Substitutions in a minibinder against Natterin-3

The target was Natterin-3 from termites (Termitoidae), and the sequence used may represent a single domain of the protein. The binding site lay across several of its strands and the neighbouring loops.

Target sequence: MSGACWVGAAYGSVPEGAVHAGYDKDGGRLFVGRTFYESDIMPAKIVPNQGTAYVSYDGQEHPVMHYEVLCNVESLWKTARDGRVPPNALHVGCTKIGERLYVGRVSHDGTLTPGKVHPSHRVCYIPYDGLEIPFKEYEVLVTK

Starting design, an 81-residue minibinder: MDEARKAQIKLYRMFYQMVEESATAKGLHLILKNFLEASEVLTEEEKEKVEEELKKIDPKDLEEMKKFLKEVIEKEIKKLQ

Every structure and every effect on binding described here was predicted by computation rather than measured.

The binder met the target with two helices and the loop between them. Its first helix ran from target I97 and G98, over I41 and F36, to R34 and W6. Its loop followed the target strand from W6 to G8, and its second helix lay against target G8, A9, H66 to E68, and F36. Each design was made from and compared with the best one so far, called the reference, which at first was the starting design. Substitutions always name binder positions.

Once E21Y was in the sequence, predicted affinity was much lower. Binder E21, at the end of the first helix, had formed a salt bridge with target R34, rested against target W6 and shared a backbone hydrogen bond with it. Tyrosine kept only the backbone bond. A new contact between binder A23 and target C5 apparently could not make up for the lost charge pair and packing.

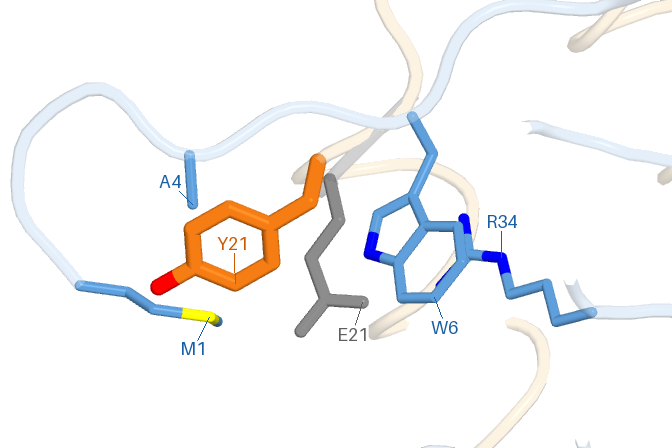
E21Y beside target W6 and R34, with the old side chain in gray, the new one in orange and target residues in blue. Each close-up shows one of several predicted models, with close polar atoms joined by dashes; some don't hold up in repeat predictions, and the text doesn't count them.

A23Q was evaluated for its effect on binding, and the prediction was favorable. In the binder loop, alanine had held target W6 through a hydrogen bond between backbones. Glutamine preserved that bond and laid its longer side chain against target C5 and W6, while binder L11 gained contact with target C94. Covering more of the strand probably helped. This design became the reference.

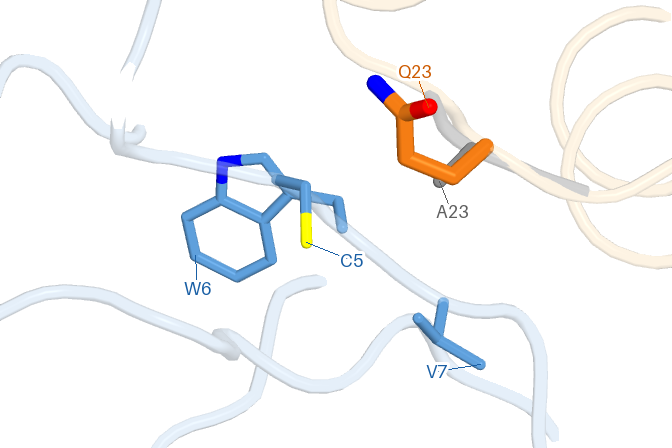
A23Q with target C5, W6 and V7.

Owing to A7G, the modelled complex strengthened. Alanine in the first helix had sat against target I97, whereas glycine only grazed target K96, I97 and G98. Glycine usually costs a helix some stability, and the contacts did not explain the gain, though removing the methyl group may have eased a tight approach to the target loop. A7G was carried forward with A23Q in the new reference.

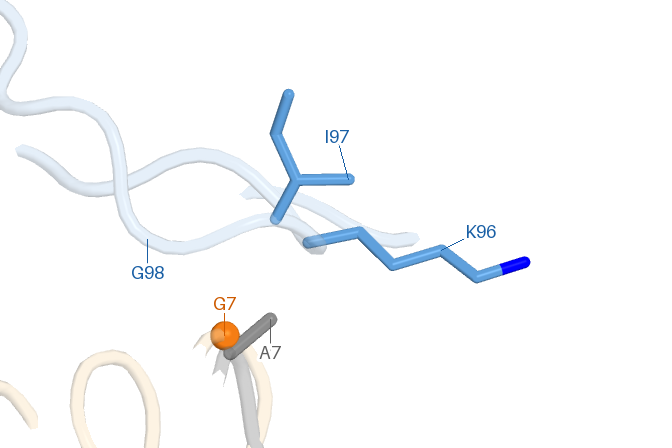
A7G with target K96, I97 and G98.

M14F seemed to leave predicted affinity about the same. Methionine in the first helix had touched target I41, V92, G93 and C94, and phenylalanine reached all of these plus H91. This largely nonpolar patch appeared to accept either a flexible chain or a ring. The reference kept methionine.

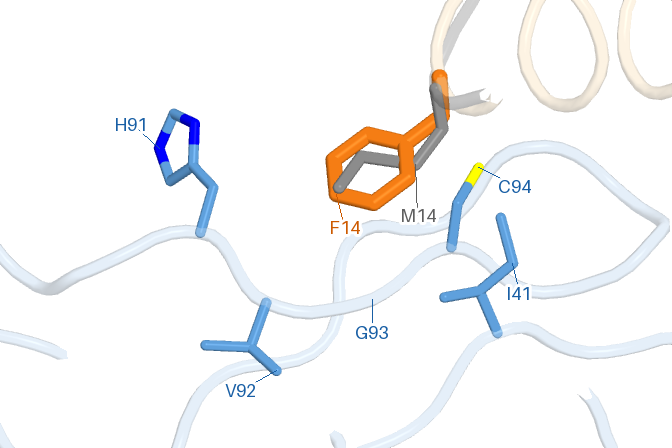
M14F with target I41 and H91 through C94.

Against the reference, F15Y was predicted to make a far poorer binder. Binder F15, in the first helix, had nestled against target F36 and I41, but the tyrosine design could not be placed reliably on the target. The only difference was a hydroxyl, which may have been costly to bury between hydrophobic side chains.

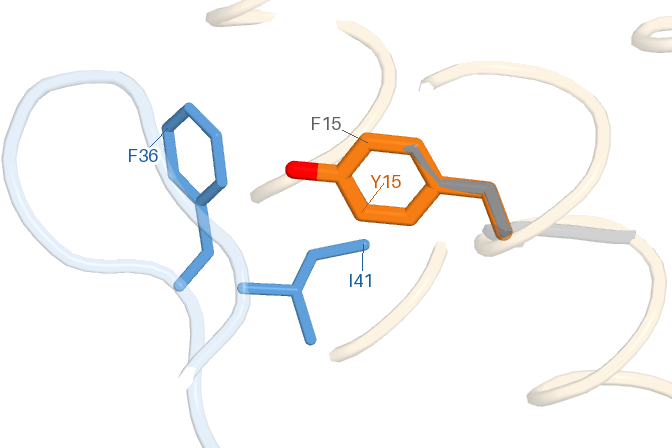
F15Y laid onto the earlier design's pose, with target F36 and I41.

Basically, G7L pushed computed binding sharply downward. Leucine restored the contact with target I97 that glycine had nearly given up, but elsewhere binder L11 lost target C94, binder M14 lost target V92, and binder Q23 stopped packing against target W6. With glycine ahead of alanine and leucine far behind glycine, bulk here seemed to wedge the helix away from the target.

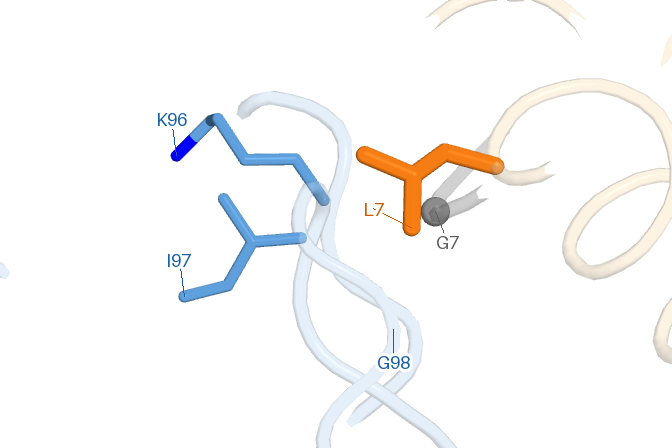
G7L with target K96, I97 and G98.

With E37F in the sequence, expected affinity was much lower. Both glutamate and phenylalanine at this second-helix position leaned on target F36, so the ring found no new partner, and binder I31 lost its contact with target E68. The larger side chain may have shifted the helix.

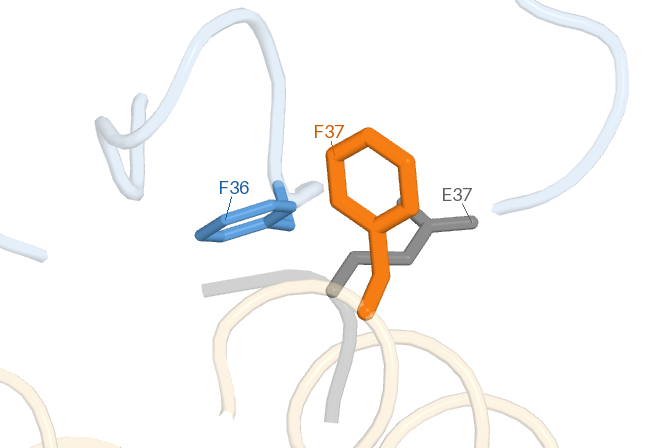
E37F with target F36.

A38P was assessed for its effect on binding, and the computed verdict was strongly unfavorable. Alanine in the second helix had fitted against target F36, and with proline no dependable arrangement of the complex emerged. Proline lacks the backbone amide hydrogen that a helix uses, so it probably distorted this stretch.

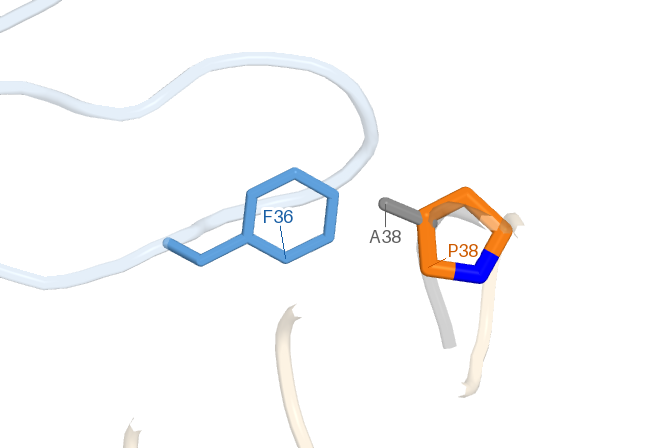
A38P laid onto the earlier design's pose, with target F36.

Owing to E21K, the predicted complex weakened greatly. Glutamate had paired with target R34 and had both packed against and hydrogen bonded to target W6. The position of the lysine design was uncertain, but replacing a negative charge with a positive one next to arginine would plausibly turn attraction into repulsion.

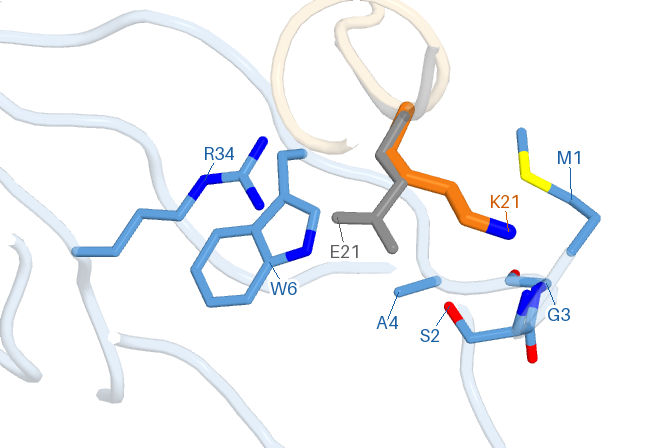
E21K laid onto the earlier design's pose, with target M1 through A4, W6 and R34.

E21L seemed to diminish modelled affinity severely. Leucine could offer nonpolar surface to target W6 but no charge to target R34, and the design had no well-defined placement. Aromatic, basic and aliphatic replacements had all fared badly, which pointed to the glutamate's salt bridge as the feature that mattered.

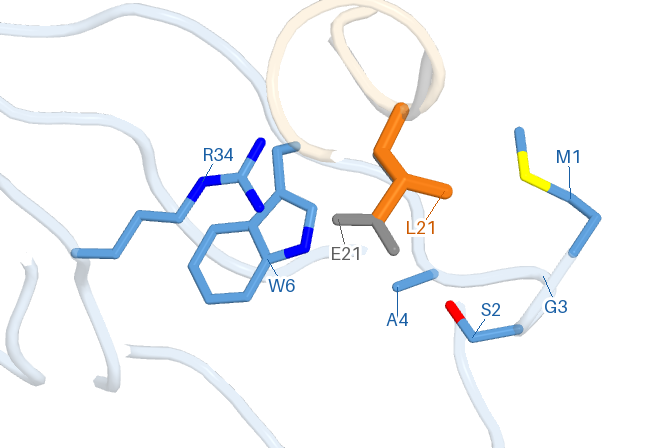
E21L laid onto the earlier design's pose, with target M1 through A4, W6 and R34.

Compared with the reference, F15L was predicted to give a poorer binder. Leucine still touched target F36 and I41, but the surroundings rearranged: binder M18 and L30 came into contact with target F36, binder A38 left it, and binder I31 left target E68. The smaller side chain probably filled the space less well. Taken with the tyrosine result, this suggested a preference for a fully nonpolar ring.

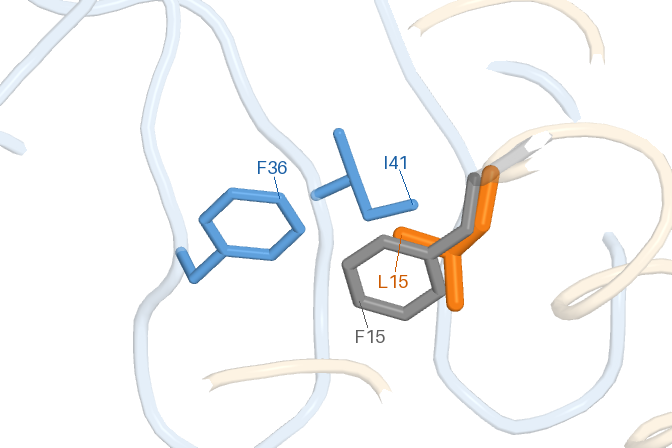
F15L with target F36 and I41.

In essence, E37I drove predicted binding far downward. The glutamate had lain against target F36, whereas the isoleucine design settled into no trustworthy position. Branching close to the backbone may have suited the helix poorly. Since phenylalanine had also done badly, the position may favor a polar side chain, although the contacts did not show why.

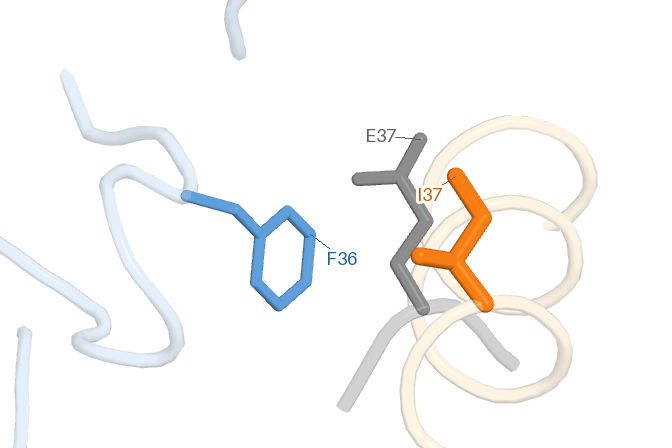
E37I with target F36.

Once M18Q was introduced, computed affinity was much lower. Binder M18, in the first helix, had packed against target R34 and I41, and it made a backbone hydrogen bond to that arginine. No reliable contacts could be assigned to glutamine. It is close to methionine in length, so its polar amide was the likelier problem beside target I41.

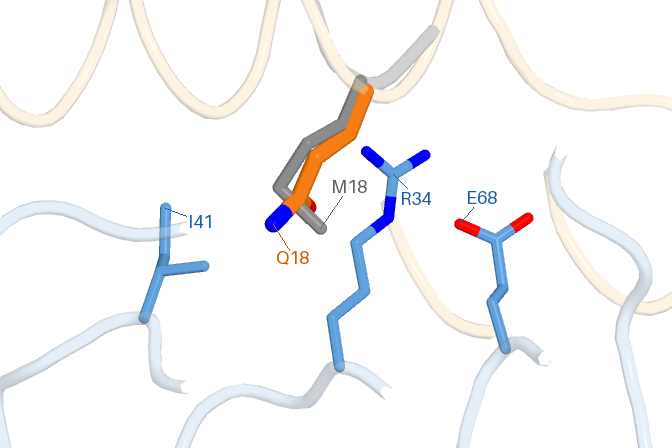
M18Q laid onto the earlier design's pose, with target R34, I41 and E68.

L11M was evaluated for its effect on binding, and the prediction was essentially neutral. Leucine in the first helix had contacted target I41 and C94. Methionine kept both and extended to target F36 and D40, but the wider reach brought no clear benefit, perhaps because a more flexible chain costs more to hold still. Leucine stayed in the reference.

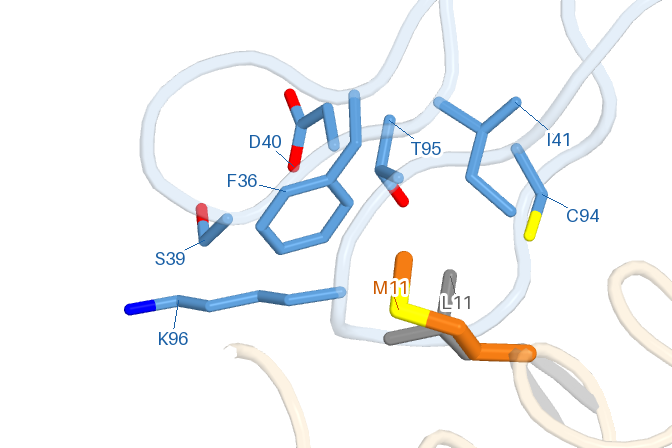
L11M with target F36, D40, I41 and C94.

As a result of M18N, the complex was predicted to weaken greatly. Methionine had spanned target R34 and I41, while the asparagine design could not be positioned with confidence. Being both shorter and polar, asparagine was probably unable to replace that nonpolar packing.

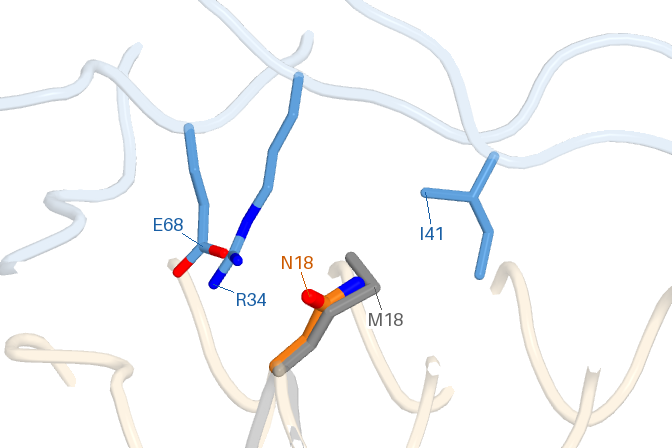
M18N laid onto the earlier design's pose, with target R34, I41 and E68.

S22M appeared to reduce predicted affinity steeply. Serine in the binder loop had hydrogen bonded to target E68, and methionine traded that bond for packing against target W6, V7 and E68. Binder M18 also lost its backbone hydrogen bond to target R34, and binder Q23 its packing with target W6. The added bulk seemed to disturb interactions worth more than the surface it covered.

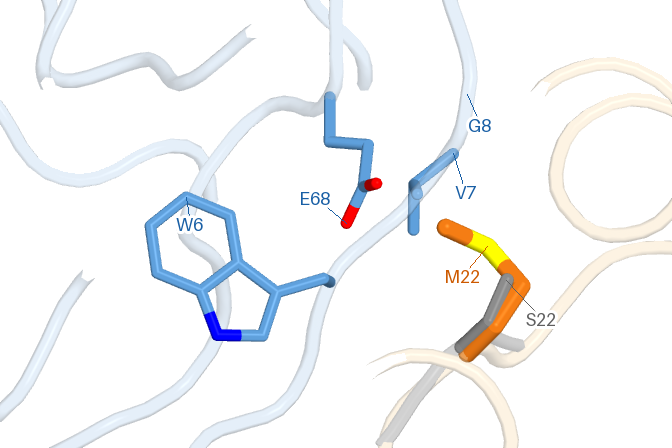
S22M with target W6, V7, G8 and E68.

Against the reference, I31M was predicted to leave a much poorer binder. Isoleucine in the second helix had rested on target E68, and methionine did the same, so the contacts did not account for the drop. The stiffer, branched shape of isoleucine may have mattered to the local fit.

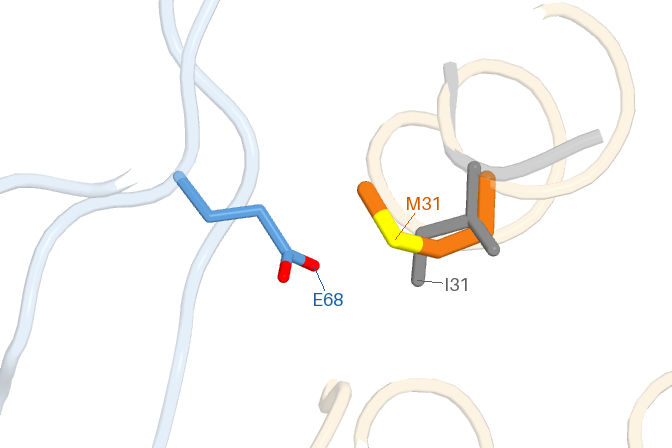
I31M with target E68.

Put simply, M18W pushed expected binding a long way down. The model offered no credible placement for this design, and the large indole may not have fitted where methionine lay against target R34 and I41. Together with the glutamine and asparagine results, this suggested that both size and polarity were constrained here.

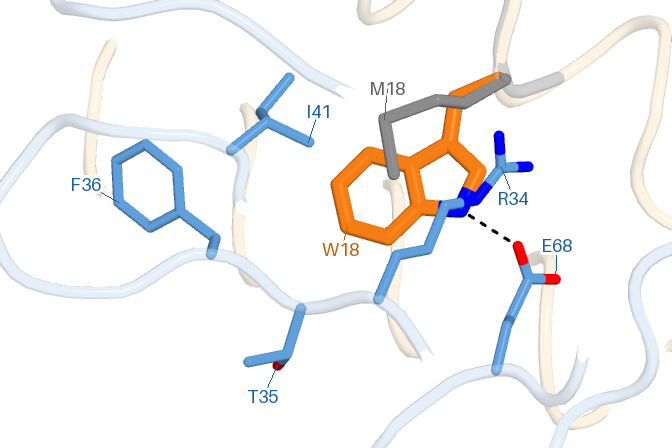
M18W with target R34, F36, I41 and E68.

Once T24N was in the sequence, predicted affinity was higher. Like threonine, asparagine in the binder loop touched target V7 and hydrogen bonded to the backbone of target G8, while binder M14 lost contact with target V92. The contacts left the gain unexplained, though the amide may have met the backbone at a better angle. T24N was kept.

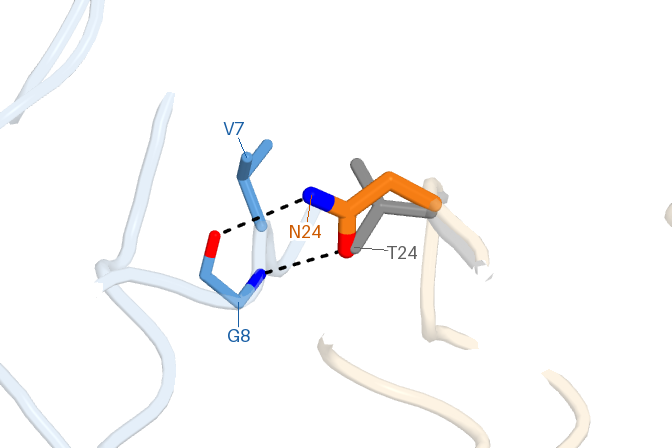
T24N with target V7 and G8.

The best design overall was A7G/A23Q/T24N. It was predicted to bind far better than the starting design, and its interface was modelled with confidence.

Final sequence: MDEARKGQIKLYRMFYQMVEESQNAKGLHLILKNFLEASEVLTEEEKEKVEEELKKIDPKDLEEMKKFLKEVIEKEIKKLQ

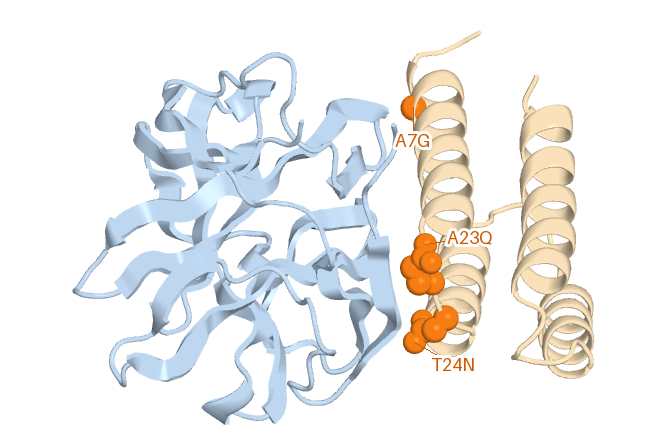
The whole final complex, with the target in pale blue, the binder in pale orange and the side chains changed by A7G/A23Q/T24N as orange spheres.

For this target, the predictions favored a hydrophobic first-helix face over target F36, I41 and C94. Binder position 15 did best with phenylalanine and position 18 with slender, nonpolar methionine, while position 11 accepted leucine or methionine and position 14 methionine or phenylalanine. At binder position 7, next to target I97, the smallest residue was preferred.

Beside that face, the predictions favored polar side chains: binder E21 paired with target R34, a small hydrogen-bonding S22 facing target E68, and binder Q23 and N24 following the target strand from C5 to G8. On the second helix, they favored keeping binder I31 against target E68 and binder E37 and A38 against target F36. The binder changes they argued against were bulk at 7 or 22, a hydroxyl or loss of the ring at 15, polar or oversized residues at 18, loss of the negative charge at 21, methionine at 31, hydrophobic replacements at 37 and proline at 38.